# Minibinder mutants against a DUF302 domain-containing protein

The target was a DUF302 domain-containing protein from Alphaproteobacteria.

Target sequence: MSESLIVVVSSRPFEDTLNALVASVKHRQVEVFGIVDHAANARGAGLTLGRTTVVTFGGAKAGTPLMQAHQTLGLDLPLRVLVYETGEGQVRIAYREPRDILAGQGVAPDAFPSVGGMSAMLAAVSAEAPAGSPNRRRAPRQSSNRNG

Starting binder sequence: MKLSEKEFSNVFNEGKKQGYDSTDILDVIWATEYLYSEAYPDYPDDYKPTKKEIDKILEKILKEKEEMGYGFENISDEAVKAVVKVVYEEASKR

All structures, and every verdict on whether a mutation strengthened, weakened or preserved binding, were computed rather than measured.

## E67Y and G71S

The E67Y/G71S mutant was predicted to bind less tightly than the starting design, which served as the first template. In the binder, Glu67 of helix 3 had rested on target Pro113, while loop residue Gly71 had grazed target Arg28 and Val30. The mutant could not be placed reliably on the target. Either the bulky ring or the loss of a flexible glycine may have been responsible.

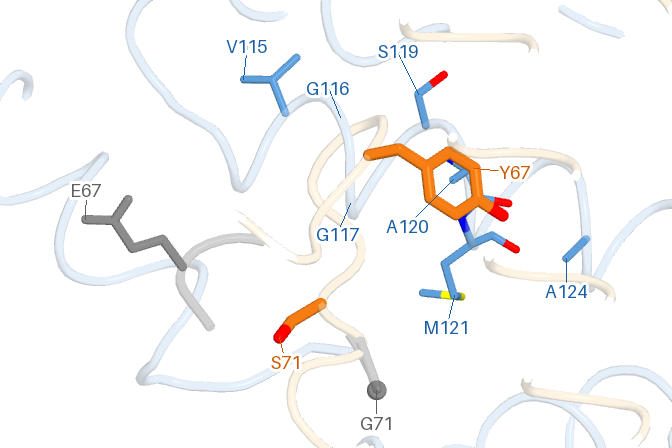
E67Y and G71S laid onto the template's pose near target Val115 to Gly117, Ser119 to Met121 and Ala124, with old side chains gray, new ones orange and target residues blue. Throughout, dashed lines are the polar contacts of just the one model drawn; the description keeps to bonds found in a majority of the models.

## E64Q and M68Y

Mutant E64Q/M68Y behaved as a compromised binder in the modelling. On binder helix 3, Glu64 and Met68 had both leaned on target Pro113, and the methionine also reached target Gly117. No dependable binding geometry emerged for the mutant. A rigid tyrosine may have fitted poorly where methionine could bend, although neither mutation was tested alone.

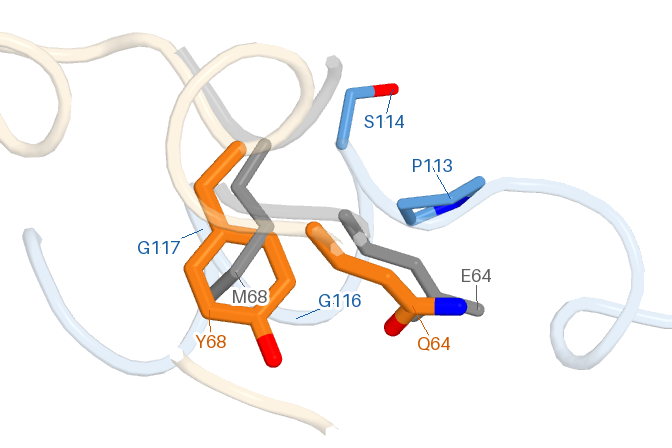
M68Y and E64Q beside target Pro113, Ser114, Gly116 and Gly117.

## E64R and N74D

The binder with E64R and N74D was expected to bind less avidly than the template. Binder Glu64 had touched target Pro113, and binder Asn74, in a loop, had hydrogen-bonded to target Gln29. The pair reversed one charge and introduced another, but the modelled complex was too uncertain to show what became of either contact.

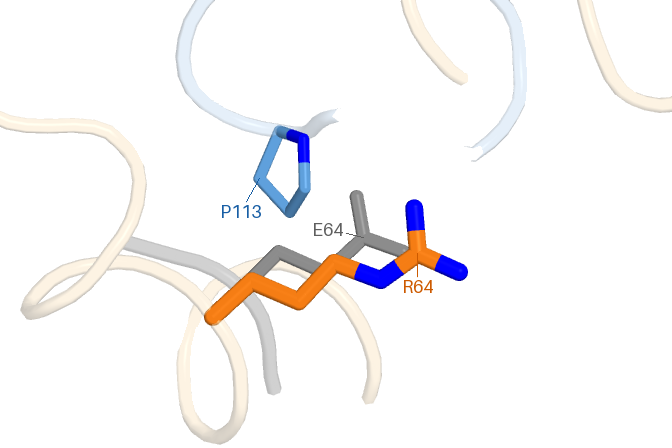
E64R next to target Pro113.

## W30Y

W30Y was a large predicted gain for binding. Trp30, on binder helix 2, had covered Ala120, Ala123 and Ala124 on a target helix. Tyrosine kept these contacts and added target Ala127, while binder Glu38 came against target Asp110. Alanines offer a shallow nonpolar surface, and the smaller ring may have let the helices settle together more snugly. This mutant became the template.

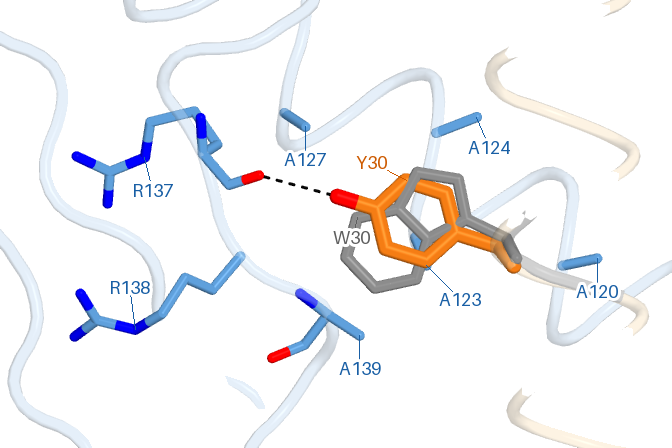
W30Y with target Ala120, Ala123, Ala124, Ala127 and Arg137 to Ala139.

## L35F and E67A

The L35F/E67A mutant was predicted to bind more tightly than the template. Leu35 on binder helix 2 had made no lasting contact, whereas phenylalanine reached target Gly116, where the lack of a side chain can leave room for a ring. Binder Ala67 touched target Pro113 as the glutamate had. The new aromatic contact was a plausible cause, but its effect was not isolated. Both mutations were carried forward.

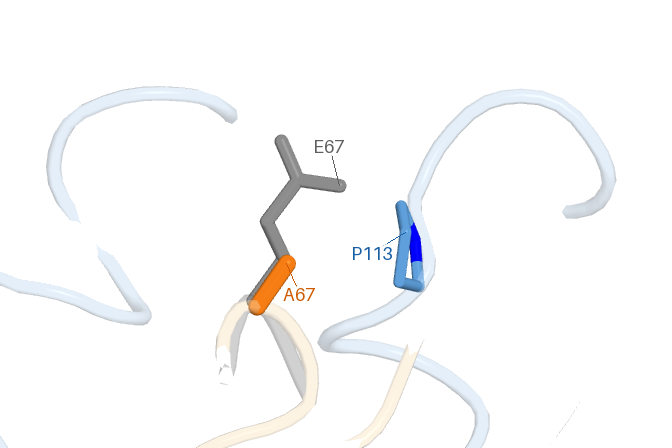
E67A beside target Pro113.

## E38V

Mutant E38V was modelled as a binder equivalent to the template and was not kept. Glu38 on binder helix 2 had formed a salt bridge with target Arg99 and touched target Asp110. Valine lay against both without the charge pairing, and some contacts between the binder's N-terminal region and target Asn135 and Arg136 disappeared. The salt bridge seemed dispensable, perhaps because the nearby aspartate offset its benefit.

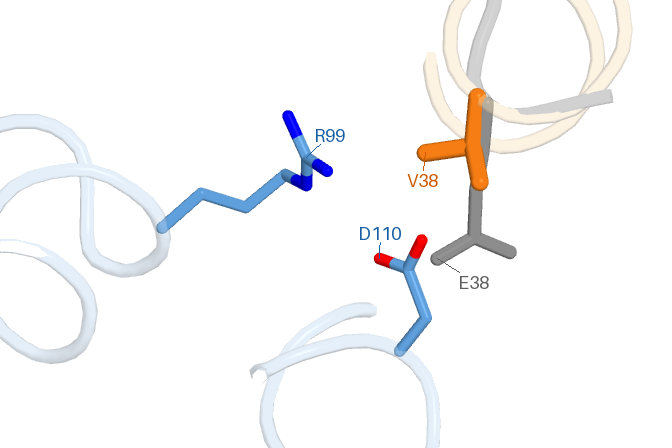
E38V with target Arg99 and Asp110.

## D27S

The binder with D27S was expected to bind about as avidly as the template. Asp27 on binder helix 2 had lain against target Arg28 in a salt bridge, which serine replaced with a hydrogen bond. A neutral polar partner apparently served this arginine about as well. The template retained the aspartate.

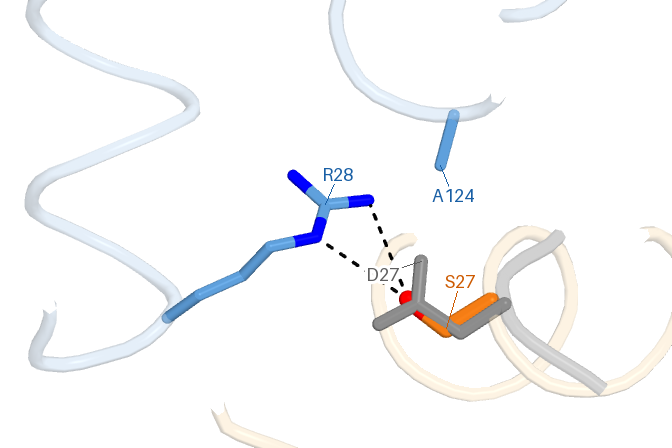
D27S with target Arg28 and Ala124.

## F8Y and E64K

F8Y with E64K was a predicted loss for binding. Phe8 on binder helix 1 had stretched along target loop residues Pro134, Asn135 and Arg136, of which tyrosine held only the arginine. Binder Lys64 still met target Pro113, but binder Phe35 left target Gly116. The added hydroxyl, the charge reversal or both could have disturbed the fit.

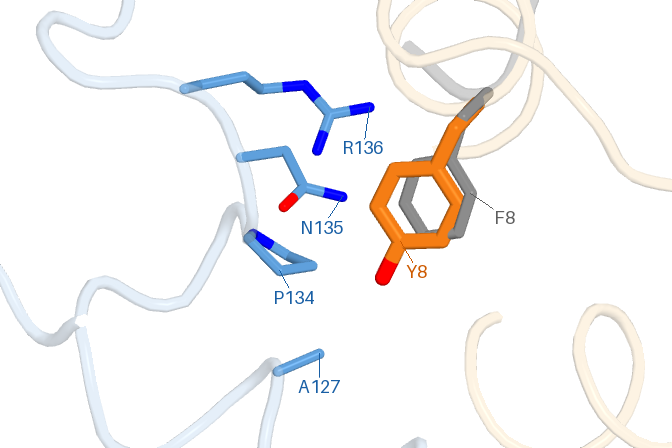
F8Y near target Ala127, Pro134, Asn135 and Arg136.

## Y34D

The Y34D mutant was predicted to bind far less tightly than the template. Tyr34 on binder helix 2 had nestled against target Arg99, Gly116 and Ser119 and hydrogen-bonded to the arginine. Aspartate formed a salt bridge with that arginine, but gave up the ring's packing and brought a negative charge near target Glu97. Some contacts with target Arg28, Asn135 and Arg136 also went. The new charge pair apparently could not repay these costs.

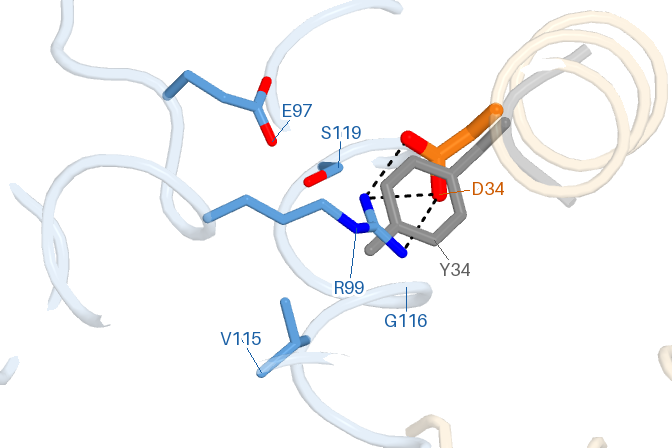
Y34D among target Glu97, Arg99, Val115, Gly116 and Ser119.

## L26R and E64A

Mutant L26R/E64A behaved as a weaker binder than the template in the predictions. Leu26 on binder helix 2 had sat against target Ala124, Glu128 and Pro134. Arginine kept those neighbours and formed a salt bridge with the glutamate, while binder Ala64 stayed on target Pro113. However, binder Asp27, Tyr30 and Phe72 lost their packing against target Arg28, Ala127 and Gly117, respectively. The longer side chain may have shifted the interface, though E64A could also have contributed.

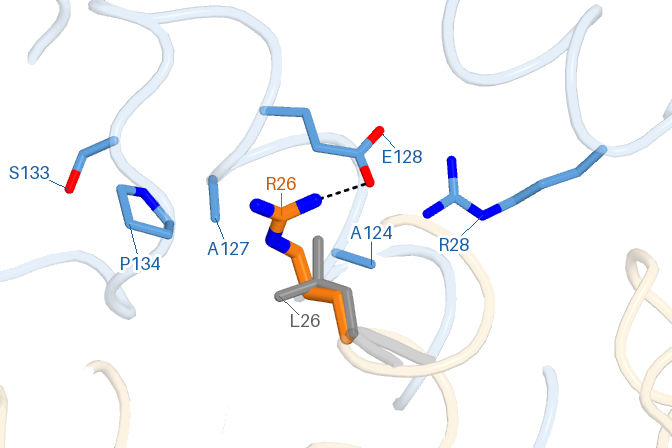
L26R with target Arg28, Ala124, Ala127, Glu128, Ser133 and Pro134.

## T23S and E64N

The binder with T23S and E64N was expected to bind more avidly than the template. Thr23 on binder helix 2 had touched target His27 and Arg28, hydrogen-bonding to the histidine. Serine bonded to target Glu128 instead, and binder Asp21 took over the bond to the histidine. Binder Asn64 remained on target Pro113, while some packing on target Asn135 and Arg136 was lost. The rearranged hydrogen bonds may explain the gain, but the mutations were not separated. Both entered the template.

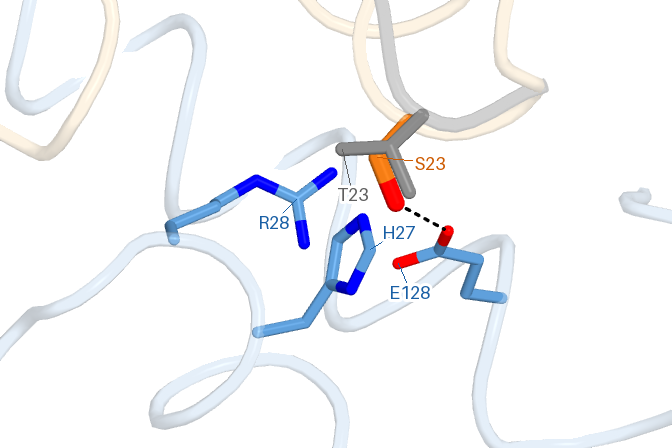
T23S with target His27, Arg28 and Glu128.

## E5R and A67E

E5R with A67E was computed to be binding-neutral, and the template stayed unchanged. Position 5 on binder helix 1 only skimmed target Arg136 and Arg137, as glutamate or as arginine, and the latter also brushed target Arg138. Binder position 67 kept touching target Pro113. Unless their effects cancelled, neither position was very sensitive to these changes in charge.

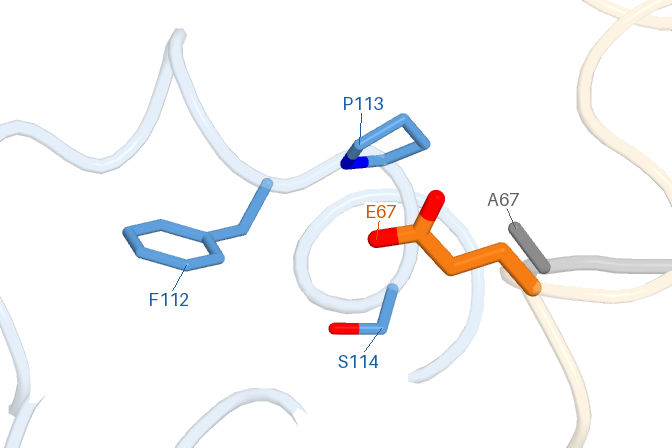
A67E beside target Phe112, Pro113 and Ser114.

## F12A and S23I

The F12A/S23I mutant was predicted to bind less tightly than the template. Phe12 on binder helix 1 had rested on target Pro134, which alanine no longer held. Binder Ile23 lay against target His27 and Arg28 but lacked the hydroxyl that had bonded to target Glu128. Binder Leu3 and Phe8 also lost contacts with target Arg136 and Pro134, respectively. A looser hold on that loop or the missing serine hydrogen bond could each account for the result.

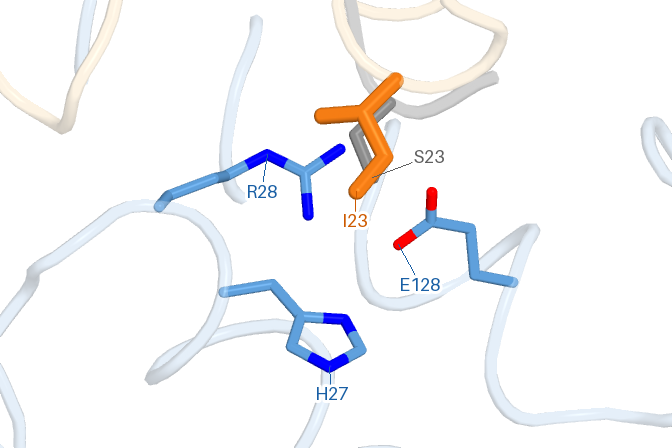
S23I with target His27, Arg28 and Glu128.

## Y30F and A67E

Mutant Y30F/A67E behaved as the template's equal in the modelling and was not adopted. Binder Phe30 covered target Ala120, Ala123, Ala124 and Ala127 as tyrosine had, though it no longer touched target Arg136. Binder Glu67 stayed against target Pro113. This suggested that the ring mattered more than its hydroxyl.

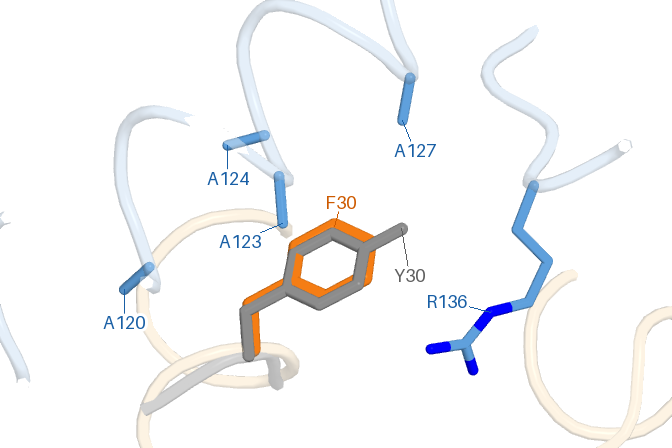
Y30F with target Ala120, Ala123, Ala124, Ala127 and Arg136.

## F8A and Y30F

The binder with F8A and Y30F was expected to bind about as avidly as the template, which was retained. Shortening binder Phe8 to alanine preserved its contact with target Pro134 but removed the one with target Arg136. Binder Phe30 kept all the tyrosine's partners, this time including that arginine. A ring at binder position 8 therefore appeared unnecessary in this setting.

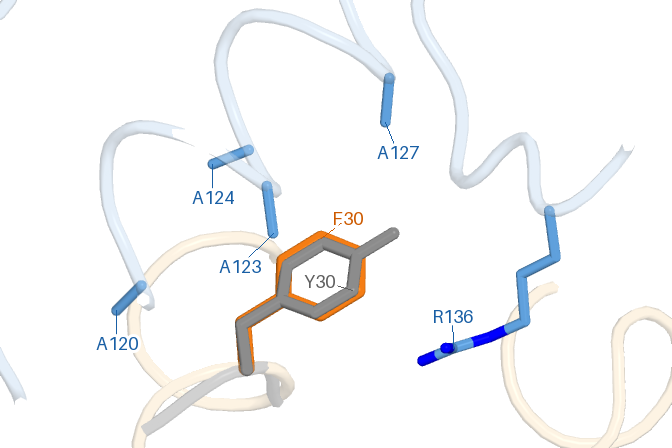
Y30F in the F8A/Y30F mutant, near target Ala120, Ala123, Ala124, Ala127 and Arg136.

## S23Y and Y70W

S23Y with Y70W was a large predicted loss for binding. Binder loop residue Tyr70 had occupied a nonpolar site formed by target Ala62, Leu79, Gly117, Met118 and Met121. Tryptophan kept those contacts, reached target Gly58 and hydrogen-bonded to target Ser114. Binder Tyr23 lay on target His27, Arg28 and Glu128 without the serine's hydrogen bond. Binder Asp21 lost its bond to target His27, and binder Leu26 left target Ala124. Extra bulk at either site may have strained the fit despite the added contacts.

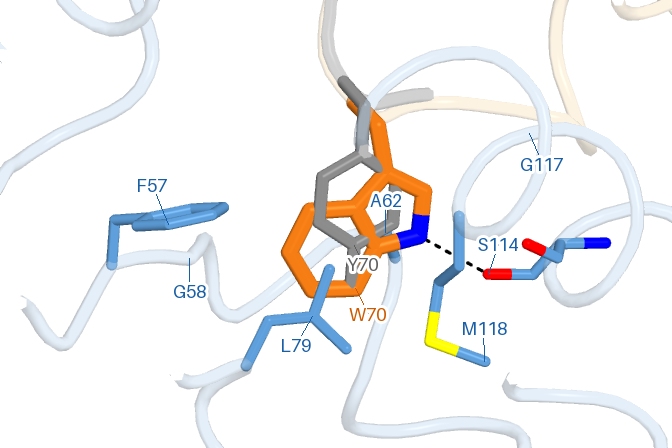
Y70W among target Phe57, Gly58, Ala62, Leu79, Ser114, Gly117 and Met118.

## M68R

The M68R mutant was predicted to bind far less tightly than the template. Binder Met68 had fitted against target Pro113 and Gly117, whereas arginine made only glancing contact with target Ala62 and Ser114. Binder Tyr34 and Glu38 also parted from target Val115 and Asp110, respectively. A charged side chain probably suited this nonpolar patch poorly.

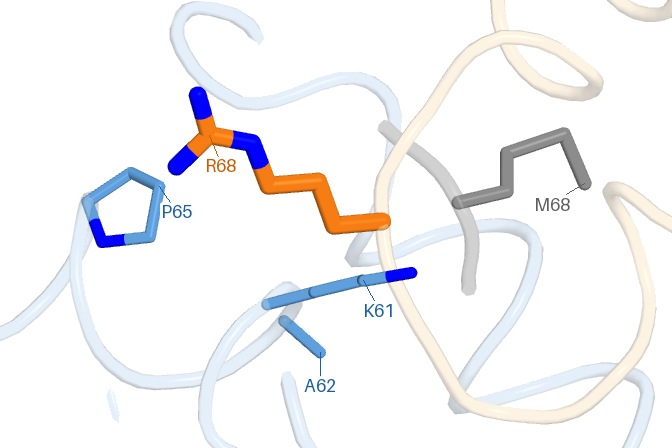
M68R near target Lys61, Ala62 and Pro65, with the old binder laid onto the new pose.

## T23S, W30Y, L35F, E64N and E67A together

The best design in the series carried these five mutations. It was predicted to bind far better than the starting design, and its interface was modelled with confidence.

Final binder sequence: MKLSEKEFSNVFNEGKKQGYDSSDILDVIYATEYFYSEAYPDYPDDYKPTKKEIDKILEKILKNKEAMGYGFENISDEAVKAVVKVVYEEASKR

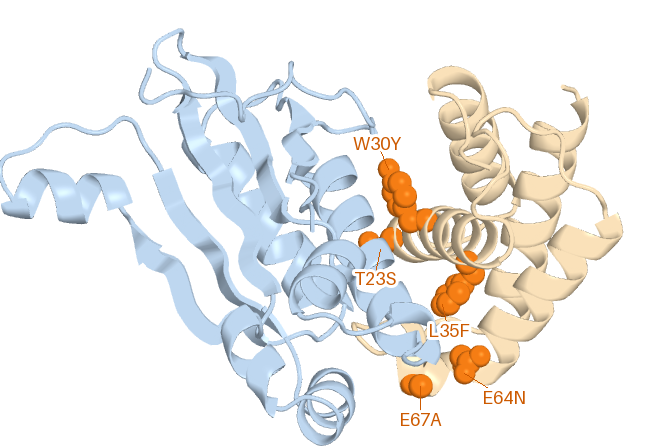
The final complex, with the target pale blue, the binder pale orange and the side chains that differ from the start as orange spheres.

## What this target wanted from a binder

The predictions favored aromatic and nonpolar side chains along the target's glycine- and alanine-rich helix, from Pro113 to Ala127. On the binder, this meant a single ring at position 30, either tyrosine or phenylalanine, together with Tyr34 and a flexible, uncharged Met68. Phe35 probably helped as well, since undoing its companion mutation E67A made little difference in two double mutants. Binder Tyr70 filled the neighbouring site around target Leu79, Met118 and Met121.

Near target His27, Arg28 and Glu128, the favored arrangement had small polar binder residues, Asp21, Ser23 and either aspartate or serine at 27, beside a nonpolar Leu26. Binder Phe12 lay on target Pro134, although its value was not isolated. The salt bridges from binder positions 27 and 38 could each be given up.

The clearest things to avoid were aspartate at binder position 34 and arginine at 68, both of which traded packing for charge, and tryptophan at 30. Larger side chains at binder positions 23, 26 and 70 were also disfavored, though only in double mutants. An added salt bridge or hydrogen bond was no guarantee of better predicted binding when the surrounding packing suffered.